# Sequential substitutions in a helical minibinder against a PRC-barrel domain-containing protein

The target was a PRC-barrel domain-containing protein from Pseudomonas boanensis, and the binder was a 92-residue minibinder. The site poses a mixed chemical problem. Its strands present a greasy surface that rewards buried hydrophobic side chains, but charged residues interrupt that surface and a neighbouring loop offers polar backbone groups that need hydrogen-bonding partners. A binder must satisfy both without letting one spoil the other. All structures and outcomes described here were computed; none was measured in an assay.

Target sequence: MARDYTDGRYKVYLGRTAGAPRVGRIDGDEFVRSDSNQLLYRLEGKDVYDMSGEHVGEIMDAGDFAMVVKRSPTSIDCILVFVPE

Starting binder sequence: RRRRVYFEFRALGERRRVEVDGRTVRRLARRFERFLKKIRRRLERLGPEEARFARAEALLYIELFEYNVARGDVAGPRAVIRSLERLLRALR

The predicted pose of the binder on its target:
């Protein structure tokens, strides 16, 4: 069973690791919010969209954290990282 | 009579096996294994937090390589190796 990242609290980093800039948080719902409570992204199942509706990537469960990756047949770009609070 | 040829390689300390079609794909699999060994060594020098993110990303590349080898072309596995090389450079 895949982890439900809308049920819990997560720090959200824009990049490949938790060393990347922290841009916001998930706090018990389907939105990634900035520190000023602006909606940044929306989670829908395994997919992540920005607020214009563009697909950002797919959530890949990596144990106790997640990577949001944009895939091609031959490459993987890690766009966001979700780390439990 | 068609023989299936398998190439066994080590990926981050684990054995993996891919069905290869021809000498070129086998050479690419060996090259891929070499980059994974370099990544493993780099991970040993990182702090544990940073290493776990890089390891997770490397595991995705292993799956991607296996997927591309199974498709039976040469261009796919070669492109995956280039992508892994970029990851290795990012881990300096």
């Amino acid at each position: 069973m895949a982890r439900d990242y809308t049920d819990g609290r997560y720090k959200v980093y824009l990049g490949r690791t938790a060393g990347a800039p922290r841009v916001g948080r998930i706090d018990g719902d389907e939105f990634v919010r900035s520190d000023s409570n602006q909606l940044l992204y929306r989670l829908e199942g395994k997919d992540v969209y920005d607020m214009s509706g563009e697909h950002v990537g797919e959530i890949m469960d990596a144990g106790d954290f997640a990577m949001v990756v944009k895939r091609s047949p031959t490459s993987i770009d890690c766009i966001l990282v979700f780390v439990p609070e | 009579r068609r023989r299936r040829v398998y190439f066994e390689f080590r990926a981050l300390g684990e054995r993996r096996r891919v069905e290869v079609d021809g000498r070129t794909v086998r050479r690419l699999a060996r090259r891929f294994e070499r980059f994974l060994k370099k990544i493993r060594r780099r991970l040993e020098r990182l702090g544990p937090e940073e290493a776990r993110f890089a390891r997770a990303e490397a595991l995705l590349y292993i799956e991607l390589f296996e997927y591309n080898v199974a498709r039976g072309d040469v261009a796919g596995p070669r492109a995956v190796i280039r992508s892994l090389e970029r990851l290795l450079r990012a881990l300096r």

On the target, Met60, Ala62, Phe65, Met67, Val81 and Val83 form most of the greasy surface, with Arg16 and Asp64 close by. The stretch from Pro73 to Ile76 supplies the polar edge. In the starting binder, helix 2 covered the greasy surface through Phe53, Ala56 and Leu60, while Arg52 and Glu57 formed salt bridges with target Asp64 and Arg16. Further along that helix, Tyr61, Leu64 and Asn68 met the polar edge, joined from helix 3 by Ala79, Val80 and Ser83.

1. The log opened with Ser83 to Met. Predicted affinity for the target worsened by a large margin, and the substitution was not kept. Ser83, on binder helix 3, had used its side chain to hydrogen-bond to the backbone of target Thr74. With Met in its place, the model gave no reliable placement against the target, so no new contacts can be read. A plausible reason is that Met is greasy and cannot replace the lost hydrogen bond.

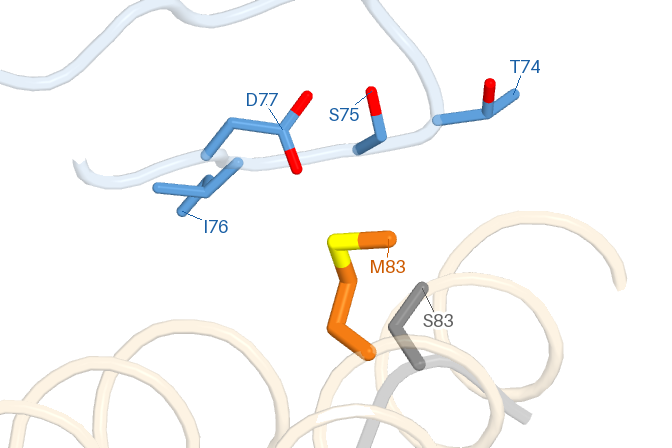
Ser83 to Met, with the old side chain in gray, the new one in orange and target residues Thr74, Ser75, Ile76 and Asp77 in blue. Each close-up shows one of several predicted models, with close polar atoms joined by dashes; the description keeps to bonds found in a majority of the models.

2. Ser83 to Asn was predicted to make binding stronger, and this candidate became the best design so far. Asn83 kept the side-chain hydrogen bond to the backbone of target Thr74 and added packing against Ser75. Asn is polar like Ser but larger, which probably let it hold the old contact while covering more of the edge.

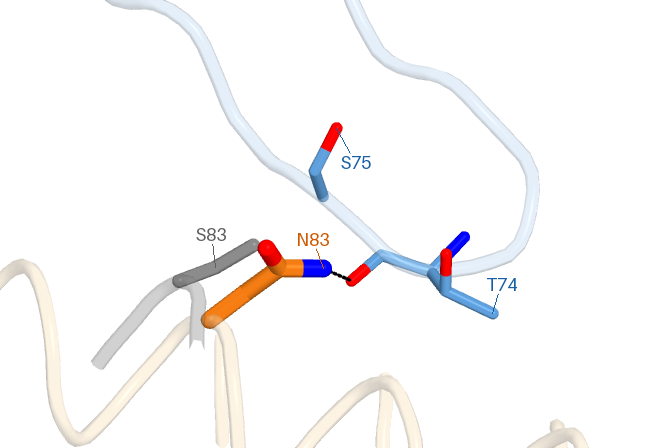
Ser83 to Asn, shown beside target residues Thr74 and Ser75.

3. Tyr61 to Phe and Ala79 to Val were introduced together, and the comment attached to the pair was that it seemed to hurt predicted binding. The candidate was set aside. Tyr61, on helix 2, had packed on target Ser75 and Ile76 and hydrogen-bonded to the backbone of Ile76. Phe61 kept only a slight touch on Ile76, whereas residue 79 packed on Thr74 both before and after. Phe lacks the hydroxyl of Tyr, so the missing hydrogen bond is a likely contributor, although the two substitutions were not separated.

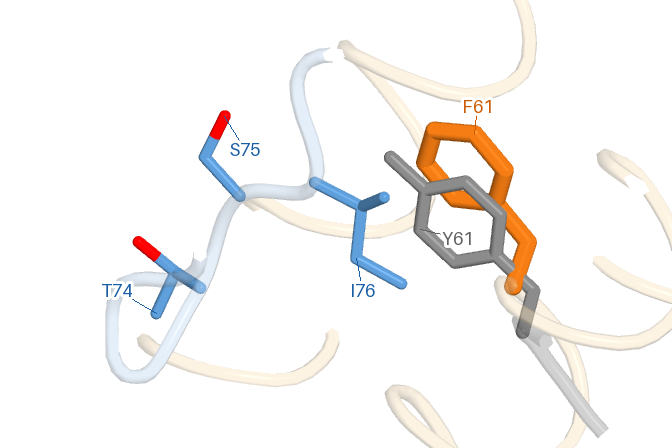
Tyr61 to Phe, shown with target residues Thr74, Ser75 and Ile76.

4. In comparison to the best design so far, the binder carrying Phe53 to Leu, Ala56 to Val and Leu60 to His showed a predicted gain in affinity for the target. All three substitutions, on helix 2, were carried forward. Phe53 had packed on target Thr17, Ala18, Phe65, Val81 and Val83; Leu53 packed on Arg16, Phe65, Met67 and Val81. Val56 kept the contact with Met67 but lost the one with Phe65, and His60 exchanged Met67 for Met60 while staying on Ile76. Nearby, Glu49 came to rest on Phe65, while Leu64 gave up Pro73 and Ile76. The smaller Leu may have let the helix settle differently, but the gain belongs to the set and cannot be assigned to one member.

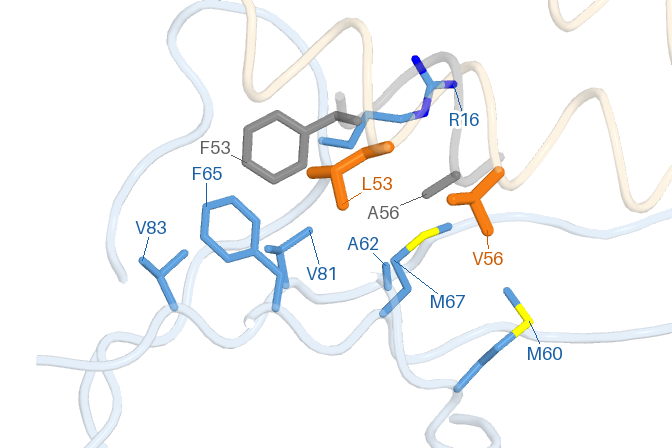
Phe53 to Leu and Ala56 to Val, shown with target residues Arg16, Met60, Ala62, Phe65, Met67, Val81 and Val83.

5. After Arg52 to Phe and Ala90 to Arg, the interface with the target was plausibly less stable, according to the prediction, and the best design so far stood. Arg52 had only grazed target Ala62, Gly63, Asp64 and Phe65. Phe52 packed firmly on Met60, Asp61, Ala62, Phe65 and Met67, but the binder took up a different pose. Arg90, on helix 3, lost the light contacts that Ala90 had made with Arg16 and Thr17, possibly because like charges repel. The pair leaves open which change mattered more.

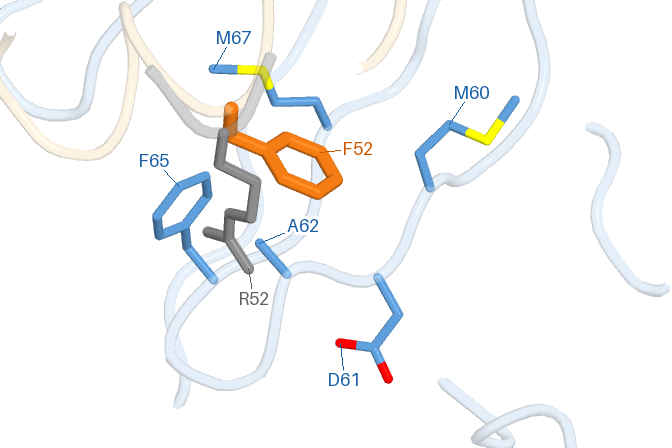
Arg52 to Phe, with the old binder laid onto the new pose, near target residues Met60, Asp61, Ala62, Phe65 and Met67.

6. When Gly76 to Ala was introduced into the best design so far, predicted binding was weakened, and Gly76 was retained. This residue lies on helix 3 at the margin of the interface, where both Gly and Ala only brushed target Thr74. The contacts therefore do not explain the loss.

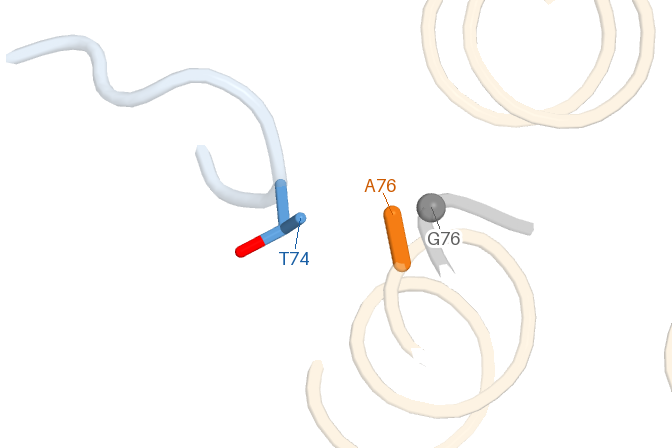
Gly76 to Ala, shown beside target residue Thr74.

7. Logged next were Arg52 to Phe and Leu53 to Phe. Predicted affinity for the target worsened greatly, and neither substitution was adopted. Phe52 again packed across target Met60, Asp61, Ala62, Phe65 and Met67 in a changed pose. Phe53 kept Met67 but left Arg16, Phe65 and Val81 for Val69, Ile76, Asp77 and Cys78. Two neighbouring bulky rings probably could not fit the original arrangement, though the separate contributions remain unknown.

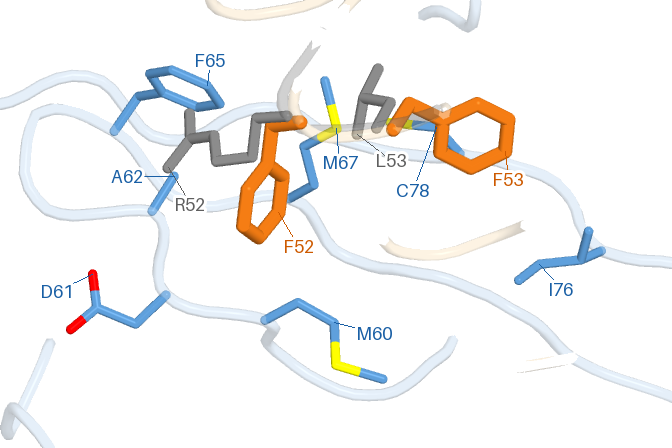
Arg52 to Phe and Leu53 to Phe, with the old binder laid onto the new pose, near target residues Met60, Asp61, Ala62, Phe65, Met67, Ile76 and Cys78.

8. Arg52 to Phe with Leu64 to Lys was predicted to make binding much weaker, so the earlier design remained in place. Phe52 made the same greasy contacts as before, again with an altered pose. Leu64 had packed on target Thr74 and Ser75, while Lys64 packed on Pro73 instead. Lys brings a charge that a greasy contact does not use, which may have added to the loss, but this pair does not isolate it.

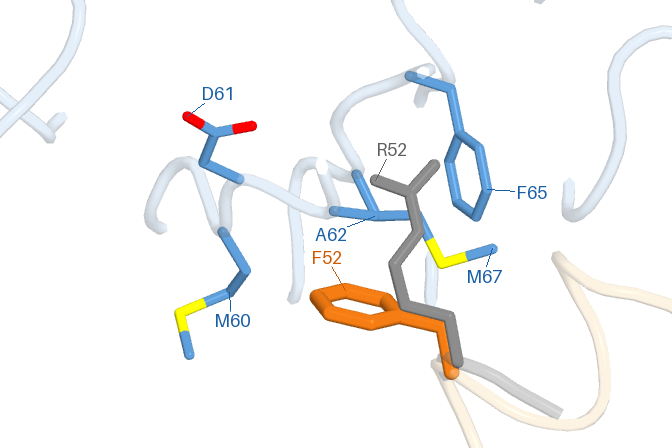
Arg52 to Phe, with the old binder laid onto the new pose, near target residues Met60, Asp61, Ala62, Phe65 and Met67.

9. Arg52 to Phe, Leu53 to Phe and Ile81 to Leu were combined, and the comment attached to this set was that it seemed to hurt predicted binding badly. None was carried forward. The two Phe residues made the same contacts as when they were paired without a change at position 81, and the pose again differed. Residue 81, on helix 3, had no steady contact with the target in either form. The aromatic pair is thus the more likely source of the trouble, by inference rather than by isolation.

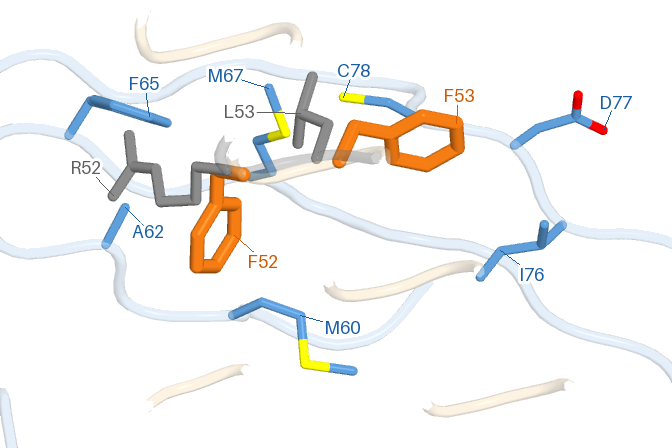
Arg52 to Phe and Leu53 to Phe, with the old binder laid onto the new pose, near target residues Met60, Ala62, Phe65, Met67, Ile76, Asp77 and Cys78.

10. In comparison to the best design so far, the binder carrying Glu49 to Arg showed a predicted gain in affinity for the target, and it became the new reference. Glu49, on helix 2, had packed on target Phe65. Arg49 packed on both Phe65 and Val83, probably because its side chain is longer. Arg52 now also packed on Phe65, and Glu57 hydrogen-bonded to the backbone of Cys78.

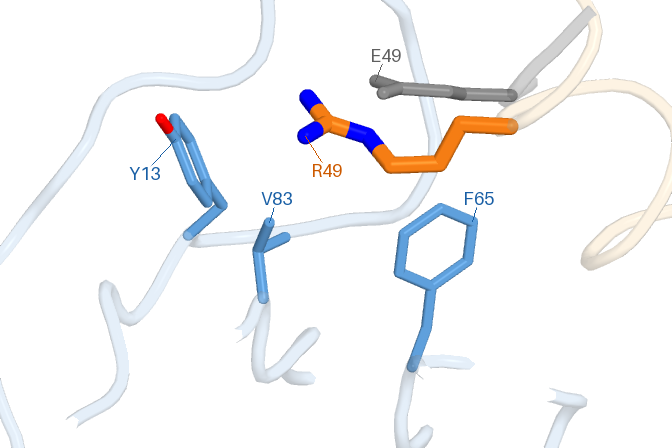
Glu49 to Arg, shown with target residues Tyr13, Phe65 and Val83.

11. The interface with the target after Leu53 to Phe was plausibly less stable, again by prediction, and Leu53 was kept. Phe53 returned to target Thr17, Ala18, Phe65, Val81 and Val83 but gave up Arg16 and Met67. Arg52 regained a salt bridge with Asp64, yet Arg49 lost its packing on Phe65 and Val83. The larger ring probably took space that Arg49 had been using. Here the change at position 53 stood alone, so the loss can be assigned to it.

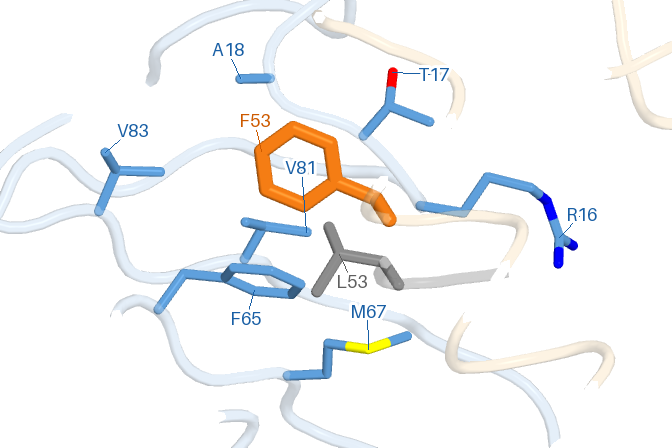
Leu53 to Phe, shown with target residues Arg16, Thr17, Ala18, Phe65, Met67, Val81 and Val83.

12. When Arg52 to Phe, Val56 to Ile and Ala79 to Glu were introduced together into the best design so far, predicted binding was greatly weakened. The design was left unchanged. Phe52 packed on the familiar patch from target Met60 to Met67, Ile56 moved from Met67 to Met60, and Glu79 lost the contact Ala79 had made with Thr74. The pose shifted, and Glu50 lost both its packing on Thr17 and its hydrogen bond to the backbone of Ala18. That shift may underlie the loss, but the three changes cannot be ranked.

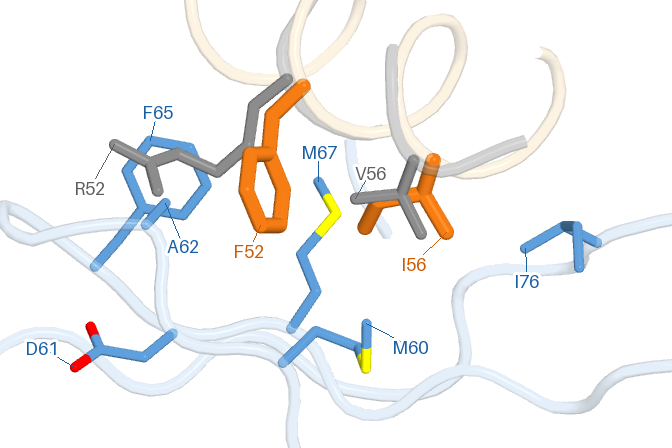
Arg52 to Phe and Val56 to Ile, with the old binder laid onto the new pose, near target residues Met60, Asp61, Ala62, Phe65, Met67 and Ile76.

13. Arg52 to Phe was then logged alone. Predicted affinity for the target worsened by a large margin, and Arg52 stayed. The ring gained packing on target Met60, Asp61, Ala62 and Met67 while keeping Phe65. In the shifted pose, however, Arg49 lost Val83 and Glu50 lost its contacts with Thr17 and the backbone of Ala18. The likeliest reading is that a large aromatic group gained local contact at the expense of its neighbours.

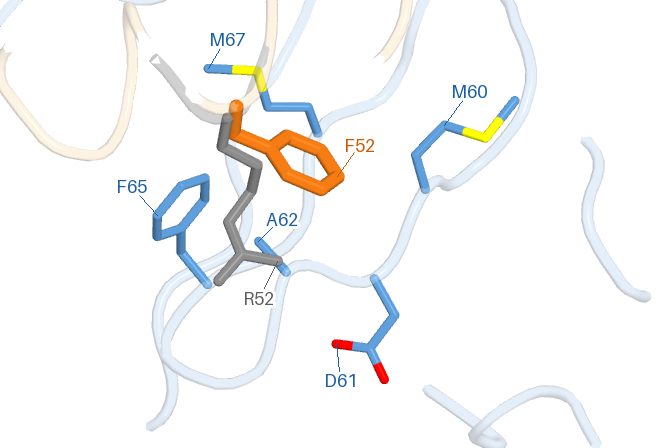
Arg52 to Phe, with the old binder laid onto the new pose, near target residues Met60, Asp61, Ala62, Phe65 and Met67.

14. Ala90 to Trp was predicted to make binding weaker, and it was not retained. Ala90 had only skimmed target Arg16, whereas Trp90 packed on it. In exchange, Glu50 and Glu57 both lost their packing on Arg16. The bulky Trp probably crowded out acidic residues whose charge suits Arg16 better.

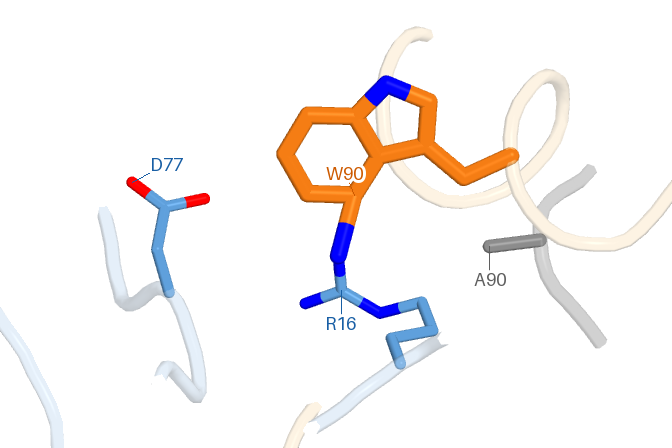
Ala90 to Trp, shown with target residues Arg16 and Asp77.

15. The comment attached to Leu53 to Asp was that it seemed to hurt predicted binding severely, and Leu53 was kept once more. Leu53 had packed on target Arg16, Phe65, Met67 and Val81. With Asp53, the model no longer settled on a trustworthy pose. A negative charge is poorly suited to a greasy surface, which is the probable cause.

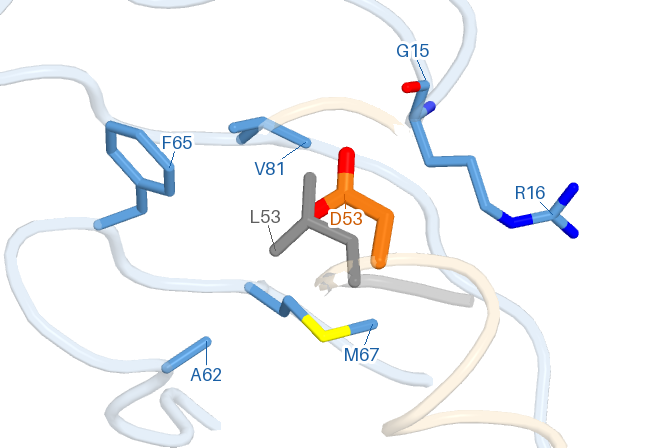
Leu53 to Asp, with the variant laid onto the earlier design's pose, near target residues Gly15, Arg16, Ala62, Phe65, Met67 and Val81.

16. In comparison to the best design so far, the binder carrying Asp21 to Arg and His60 to Tyr showed a predicted gain in affinity for the target, and both substitutions were adopted. Residue 21 lies in a loop and made no steady contact with the target before or after. His60 had packed on target Met60 and Ile76; Tyr60 kept both and added Arg71. The larger aromatic side chain offers a reasonable explanation, but an indirect effect of Arg21 cannot be excluded.

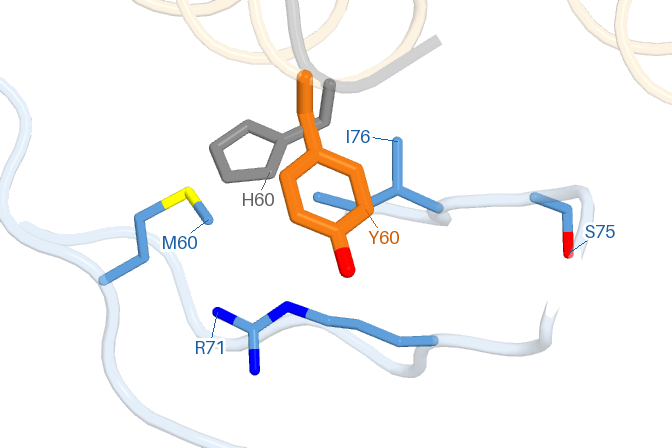
His60 to Tyr, shown with target residues Met60, Arg71, Ser75 and Ile76.

17. After Arg52 to Phe, Tyr60 to His and Asn68 to His, the interface with the target was plausibly far less stable, as predicted, and all three were rejected. Phe52 made its usual greasy contacts in a shifted pose. His60 kept Ile76 and hydrogen-bonded to the backbone of Ser72, but lost Met60 and Arg71. His68 lost the hydrogen bond that Asn68 had made to the backbone of Pro73. Phe52 had been damaging alone, so it probably contributed here; the shares of the two His residues are unresolved.

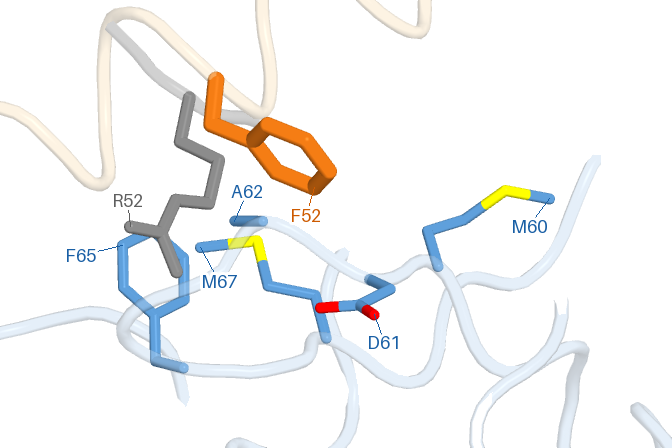
Arg52 to Phe, with the old binder laid onto the new pose, near target residues Met60, Asp61, Ala62, Phe65 and Met67.

The best design overall was therefore the candidate from paragraph 16, predicted to bind far better than the starting binder. It differs from the start by Asp21 to Arg, Glu49 to Arg, Phe53 to Leu, Ala56 to Val, Leu60 to Tyr and Ser83 to Asn.

Final binder sequence: RRRRVYFEFRALGERRRVEVRGRTVRRLARRFERFLKKIRRRLERLGPREARLARVEALYYIELFEYNVARGDVAGPRAVIRNLERLLRALR

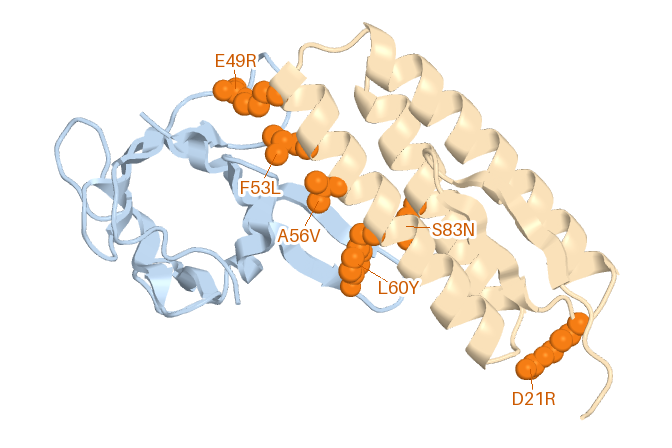
The whole final complex, with the target in pale blue, the binder in pale orange and the side chains that differ from the start as orange spheres.

**What this target wants from a binder**

The predictions favor a helix 2 that fits the greasy strands closely without overfilling them. Position 53 needs a mid-sized greasy side chain: Leu was favored over Phe when tested alone, and Asp was strongly disfavored. Position 52 should remain Arg, since Phe was harmful alone and appeared only in losing combinations, despite its many greasy contacts. Arg suits position 49, where it reaches Phe65 and Val83. Tyr at position 60 and Val at position 56 are supported less firmly, because their gains came alongside other substitutions.

At the polar edge, position 83 needs a side chain that can hydrogen-bond to the backbone of Thr74, with Asn favored over Ser and Met strongly disfavored. Keeping Tyr61, Leu64 and Asn68 also appears sensible, though their replacements were tested only in combinations. Near Arg16, the predictions favor leaving Glu50 and Glu57 room to make contact and keeping position 90 small, as Trp was unfavorable there. Gly76 is best left alone, for reasons the contacts do not reveal. The broader lesson is to avoid judging a substitution by its own new contacts: a large side chain can gain several while costing its neighbours theirs.